Substitutions in a minibinder against a WGR domain-containing protein

The target is a WGR domain-containing protein from Candidatus Bandiella numerosa.

Target sequence: MTNSLKYKAKYSSALPVIQSHLWKRYYFESKDRYYIVILQQDLFHEWSIIKCYGGKDNKLGNLIIQSCDSYDEAINEIEEIKKTRKAHKYVLKYRK

Starting binder sequence: LTEEELMRLVREAESMDPEAPPLTISTASSKAPFLSKKNRRKIMKAIAKIMSRMLARELGGGRSFHFRVRLASASGSDEEEEEVSASQ

The predicted pose of the binder on its target:
Amino acid sequence: MTNSLKYKAKYSSALPVIQSHLWKRYYFESKDRYYIVILQQDLFHEWSIIKCYGGKDNKLGNLIIQSCDSYDEAINEIEEIKKTRKAHKYVLKYRK
Amino acid sequence: LTEEELMRLVREAESMDPEAPPLTISTASSKAPFLSKKNRRKIMKAIAKIMSRMLARELGGGRSFHFRVRLASASGSDEEEEEVSASQ
């Protein structure tokens, strides 16, 4: 019986590793609207996408918190968002 | 992880730098089935508060933002929707 088996059994119930270097923020905007997308891990360290959008002059906006099964699924969703925002004439102002 | 411990982590995250990682709960059914409706609302309000502060920094000024908040699962089903306020 080895210590690595003990550690592996112990960590099998642990939360996924935080990979903060993969977290991204995208700031899209048009003349009078904003669309913010955040790729990050949630409190359970699982991948999620936060979408926050609305009119710049409007006090009511939309906030969607979407869970993802994997980083790859999250990235695929991000790429679809980029495509849609560009088609709707948004310009990416910031990434990071 | 207990409900009390989770809510402590939420409060800690809410008090951190507004540019710090926003809180998300991907689904309560798979990871936090123990969360009461009241505490789910508190988490959504905390996330909205963080996002409102971030928006104020990006768009300038001290505007107050309200959000229609929706939690969505990986399966594409909406799990919860509430309108919450995040004032300055």

All structures and binding effects here are computed predictions, not measurements.

In the starting binder, I25 rests against target L43, A72 pairs its backbone with target I65 and S67 while touching Q66, and A74 contacts target C68. Is it true that I25L+A72Q+A74K would impair recognition? No, predicted recognition stays about steady. L25 keeps the old contact, Q72 reaches target I64, and K74 makes a salt bridge with target D69, for no net gain. The starting design remains the parent, the best design so far, on which each candidate is built.

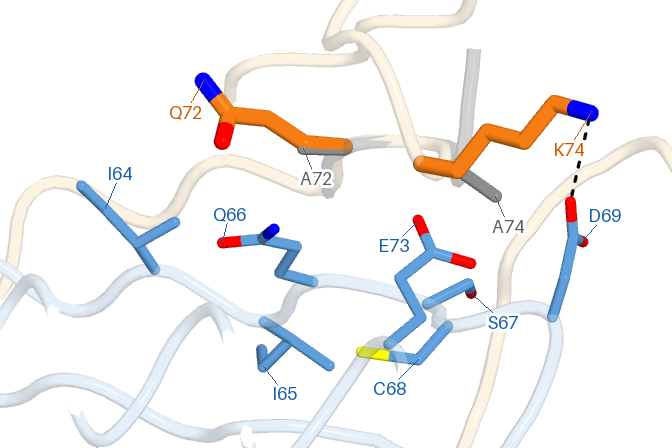
A72Q and A74K are shown near target I64, Q66, S67 and D69, with old side chains gray, new ones orange and target residues blue. Dashes in these pictures mark polar contacts in a single prediction; the discussion ignores those that don't recur across predictions.

Should A72L alone, at that strand position beside target Q66, be a priority for making? Yes, predicted binding rises, and this candidate becomes the parent. Leucine keeps the backbone pairing and lies against both I64 and Q66 of the target. A larger nonpolar side chain probably covers I64 well. Glutamine reached it too, but is more polar and came with other substitutions.

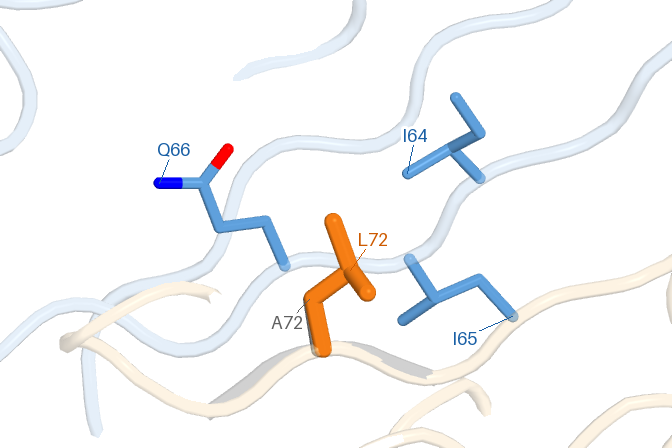
A72L is shown with target I64, I65 and Q66.

In a binder loop, A20 hydrogen-bonds through its backbone to target R25, T24 touches target W23 and bonds to the L43 backbone, and T27 grazes target D42, I65 and S67. Is binding lower or higher after A20Y+T24A+T27L? Neither, it is predicted to be essentially the same. Y20 only brushes R25, A24 keeps its backbone bond and trades W23 for target I50, and L27 finds no stable partner. The added bulk seems to go unused.

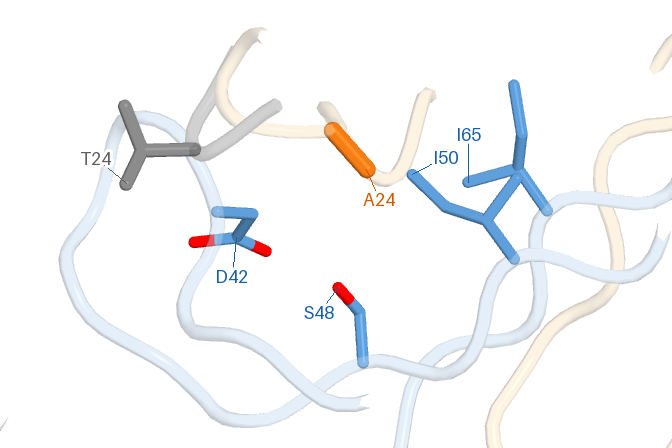
T24A is shown near target D42, S48, I50 and I65, with the old binder overlaid on the new pose.

Binder S73, just past the paired strand, skims target Q66 and S67. Does S73N favour binding or disfavour it? Neither, the prediction suggests. Asparagine stays just as loosely associated, so the choice between these small polar residues probably matters little.

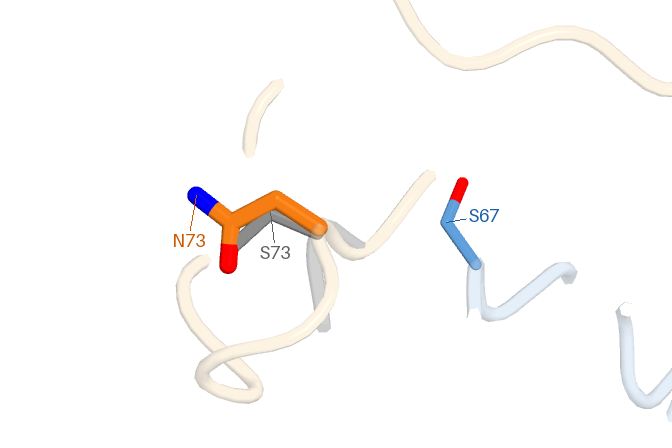
S73N is shown beside target S67.

Would T27L by itself, replacing the loop threonine that grazes target D42, I65 and S67, impair recognition? No, predicted recognition holds steady. This time L27 settles against target F44, as does binder F34. Nonpolar side chains suit an aromatic ring, but these contacts bring no evident benefit.

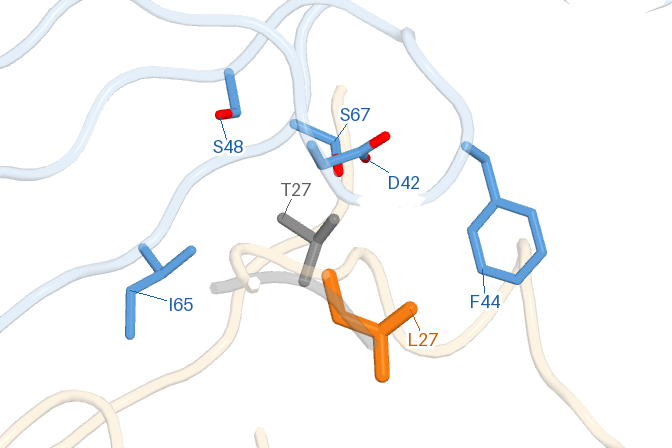
T27L is shown with target D42, F44, S48, I65 and S67.

Binder I47, in the second helix, contacts target I65, while the strand residues V69 and L72 cover target L63 and target I64 and Q66, respectively. Does I47V+V69T+L72V deserve priority? No, predicted binding falls sharply. The pose shifts, V47 moves to target L43, V72 no longer reaches I64, and T69 sets a hydroxyl-bearing side chain against L63. Binder K31 also loses its salt bridge to target E46. Smaller or more polar side chains probably fit this nonpolar surface poorly, though no single substitution can be blamed.

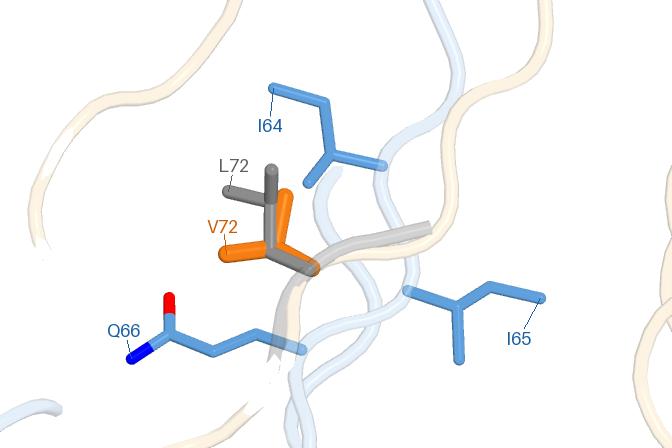
L72V is shown with target I64, I65 and Q66.

F67, on the binder's strand, lies across target C52, G61, N62 and L63. Is binding lower or higher after F67M? It is predicted to be lower. Methionine keeps C52 and G61 but loses N62 and L63, and binder L59 leaves target K56. Glycine has no side chain, so G61 likely offers a flat spot that a broad ring covers better than a thin, flexible chain.

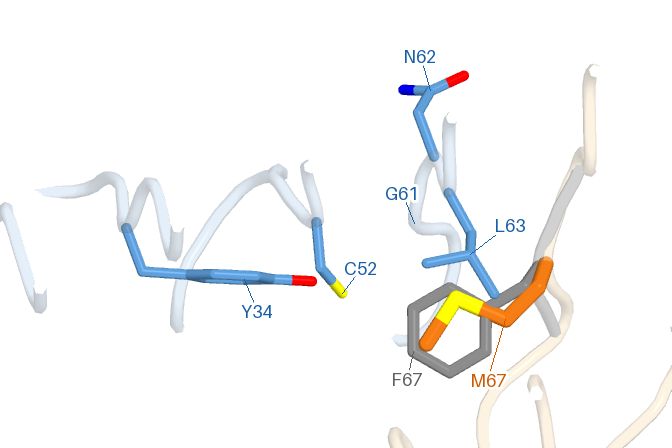
F67M is shown with target Y34, C52, G61, N62 and L63.

Nearby on the same strand, binder F65 makes only faint contact with target Y34, N58 and K59. Does F65I favour binding or disfavour it? Apparently neither, as predicted binding hardly moves. Isoleucine fits against target K59, L60 and G61, but the closer contact yields no gain. A ring seems dispensable at this position.

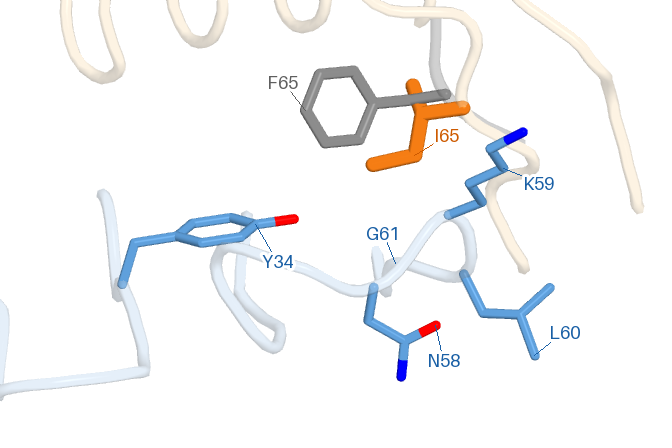
F65I is shown with target Y34, N58, K59, L60 and G61.

L6, in the binder's first helix, leans on target L43. Is it true that L6V would impair recognition? It is not, since modelled recognition stays level. The shorter valine scarcely reaches L43, while binder F34 picks up target F44. The original contact may be minor, or the new one may offset its loss.

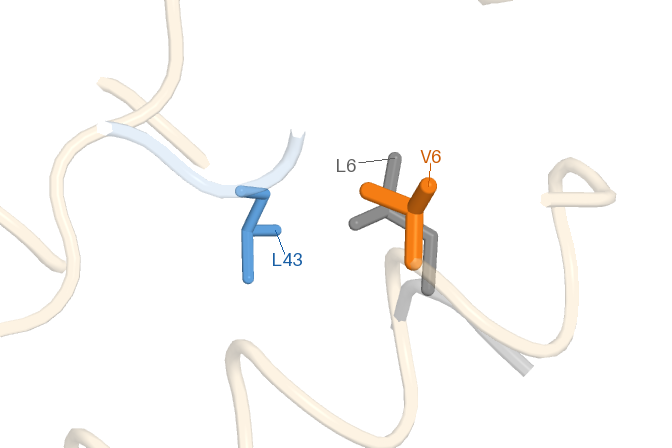
L6V is shown beside target L43.

Binder T24 touches target W23 and bonds to the L43 backbone, while S26 and T27 hover near target D42 and I65. Should T24A+S26A+T27L be made first? There is no particular reason to, as predicted binding is about unchanged. A26 takes over the backbone bond and contacts target D42 and I50, A24 stays on W23, and L27 meets target L43 and F44. The loop seems able to adopt different, similarly good arrangements.

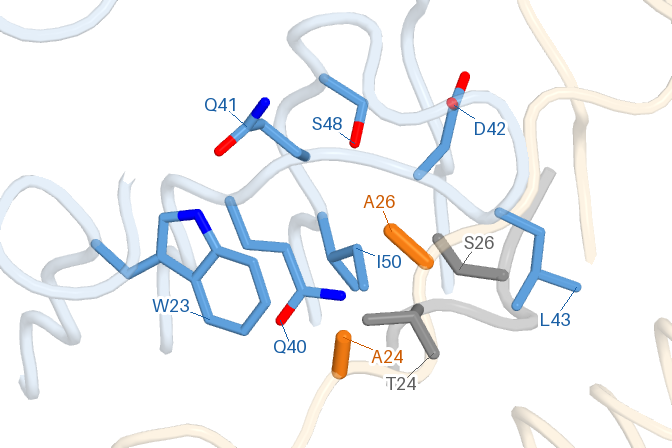
T24A and S26A are shown near target W23, D42, L43 and I50.

Binder H66 pairs its backbone with target K59 and G61 and rests on L60. Is binding lower or higher after H66R? It is expected to be much the same. Arginine loses the L60 contact but keeps the pairing, which suggests that this position contributes mainly through its backbone.

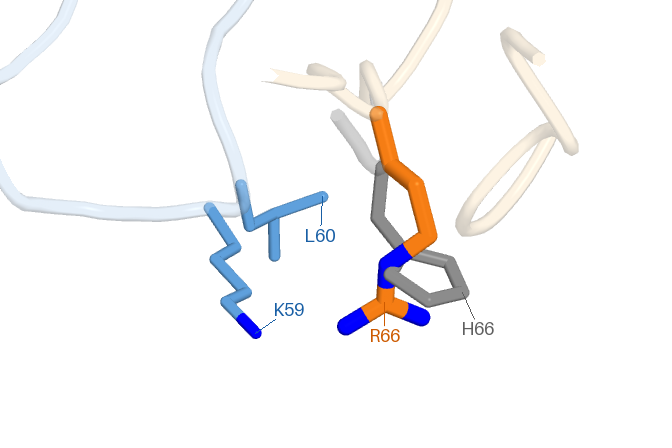
H66R is shown with target K59 and L60.

Does S26A alone, at the loop serine that skims target D42, S48, I50 and I65, favour binding or disfavour it? Neither, by prediction. Alanine just brushes target L43, and binder T24 loses its backbone bond to that residue. Neither that bond nor the serine hydroxyl appears essential.

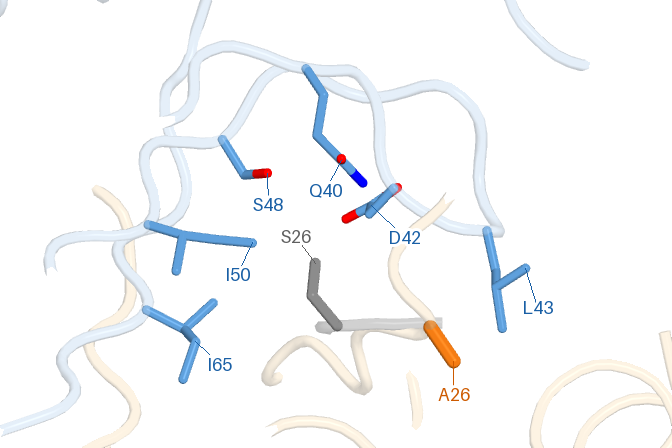
S26A is shown near target D42, L43, S48, I50 and I65.

K31, in a binder loop, forms salt bridges with target D42 and E46 and touches F44. Would K31L impair recognition? Yes, recognition is predicted to suffer. Leucine keeps F44 but cannot pair with the acidic side chains. The pose shifts, separating binder A32 from target F44 and binder I47 from target I65, and new contacts by binder L23 and I25 do not compensate. The positive charge probably helps hold this loop in place.

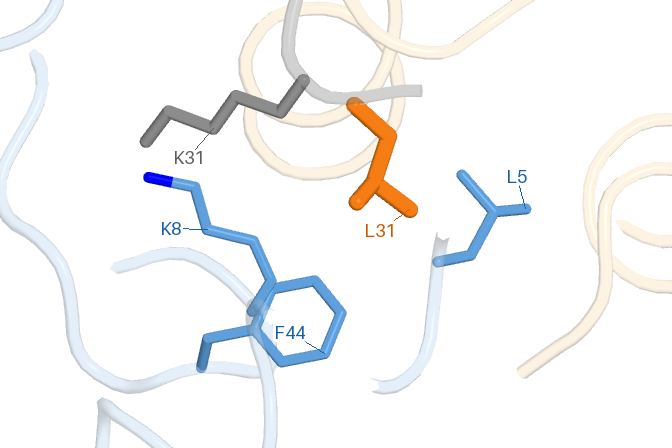
K31L is shown with target L5, K8 and F44, with the old binder overlaid on the new pose.

The binder's loop residues P21 and T24 both touch target W23, and T24 also bonds to the L43 backbone. Binder E82, in the second strand, has no lasting target contact. Is P21A+T24A+E82M worth prioritizing? Yes, predicted binding rises, making this the new parent. A21 lies loosely near target R25 and Q40, A24 nestles against target Q40 and D42, and M82 stays clear of the target. Binder F34 gains target F44. Removing the rigid proline and trimming the threonine may let the loop settle better, but the credit cannot be divided, and earlier combinations containing T24A brought no predicted gain.

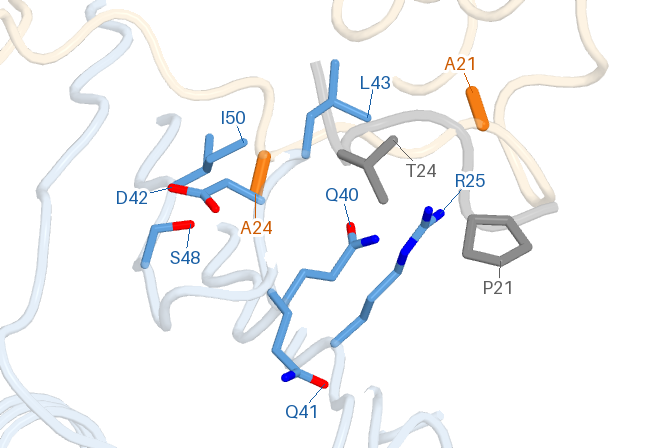
P21A and T24A are shown near target R25, Q40, D42 and L43.

In this parent, binder S26 sits against target D42. Is binding lower or higher after S26A now? Neither, it again comes out about the same in prediction. A26 turns to target I65, and binder T27 hydrogen-bonds to target D42 and S48, while binder A32 and F34 leave target F44. The gains and losses may cancel.

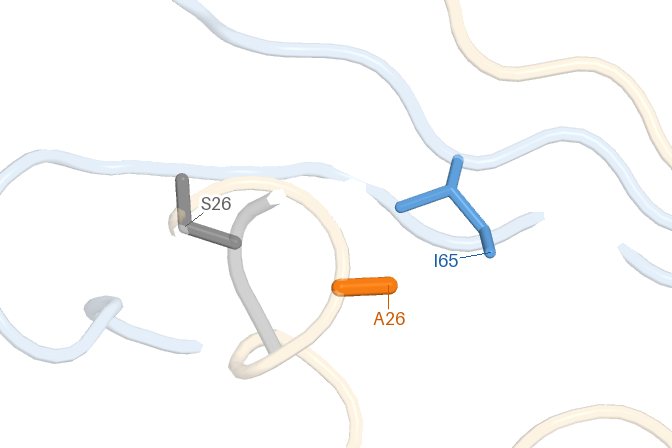
S26A is shown beside target I65, with the old binder overlaid on the new pose.

L59, in the binder's second helix, contacts target Y34 and K56. Does L59M favour binding or disfavour it? Neither, according to the prediction. Methionine retains both partners, so either nonpolar side chain seems able to lie along the tyrosine ring and the lysine's carbon chain.

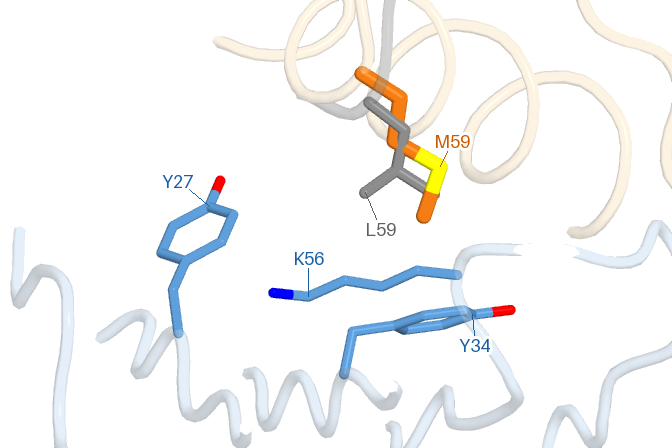
L59M is shown with target Y27, Y34 and K56.

The binder's loop residue L23 lightly touches target R25, I38, Q40 and I50. Is it true that L23Y would impair recognition? No, predicted recognition is about equal. Tyrosine makes fuller contact with I38 and I50, and binder M54 reaches target R25. There is room for a ring, but the contacts do not explain why it brings no gain.

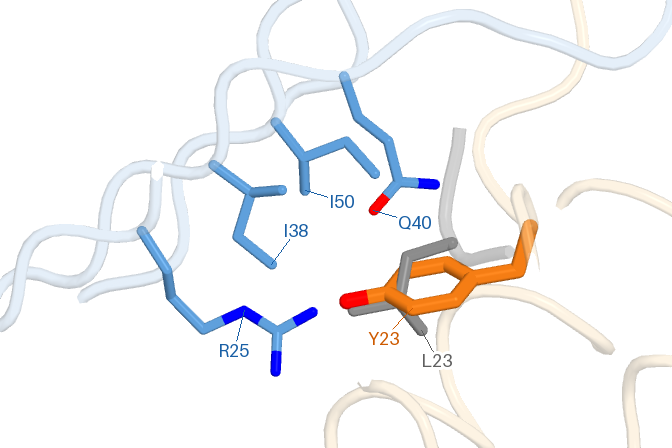
L23Y is shown with target R25, I38, Q40 and I50.

M51, in the binder's second helix, spans target I38, C52 and L63. Should M51I be a priority? Not especially, since predicted binding is essentially unchanged. Isoleucine gives up I38 but keeps C52 and L63, and binder S64 gains a hydrogen bond to target K59. Keeping a nonpolar side chain here may matter more than its exact shape.

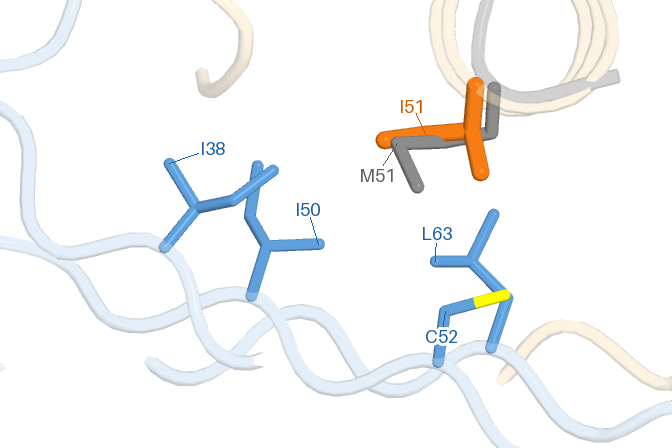
M51I is shown with target I38, I50, C52 and L63.

The best design overall carries P21A+T24A+A72L+E82M. It has a confidently modelled interface and is predicted to bind far better than the starting binder.

Final binder sequence: LTEEELMRLVREAESMDPEAAPLAISTASSKAPFLSKKNRRKIMKAIAKIMSRMLARELGGGRSFHFRVRLLSASGSDEEEMEVSASQ

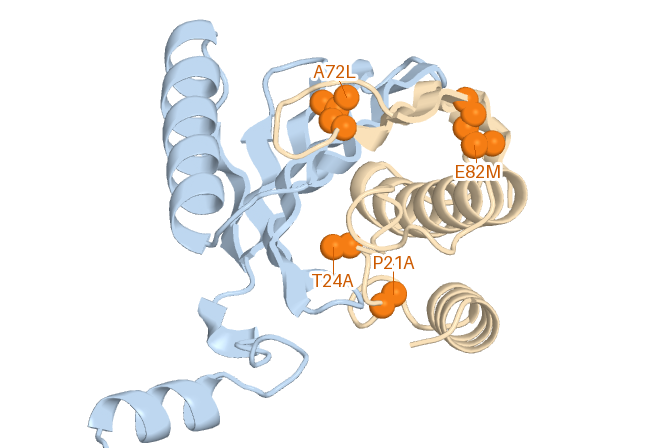
The whole final complex is shown with the target pale blue, the binder pale orange and side chains that differ from the start as orange spheres.

The predictions favor a binder whose strand, from H66 to L72, pairs its backbone along target K59 to S67 and covers the adjoining surface with nonpolar side chains. Phenylalanine suits binder position 67, over target C52, G61 and L63, and leucine suits position 72, over target I64 and Q66. The second helix adds I47, M51, M54, L55 and L59 against the target's nonpolar face, with isoleucine tolerated at 51 and methionine at 59.

Around target D42 to E46, the predictions favor positively charged K31 near the acidic residues, with nonpolar binder residues against target L43 and F44. Alanines at binder 21 and 24 are supported only as a set with M82. Binder positions 6, 23, 26, 27, 65, 66 and 73 tolerate the replacements tried, so extra contacts alone are a poor guide. The changes to avoid, as modelled, are replacing the ring at 67 with methionine, exchanging the charge at 31 for leucine, and making 47, 69 and 72 smaller or more polar together.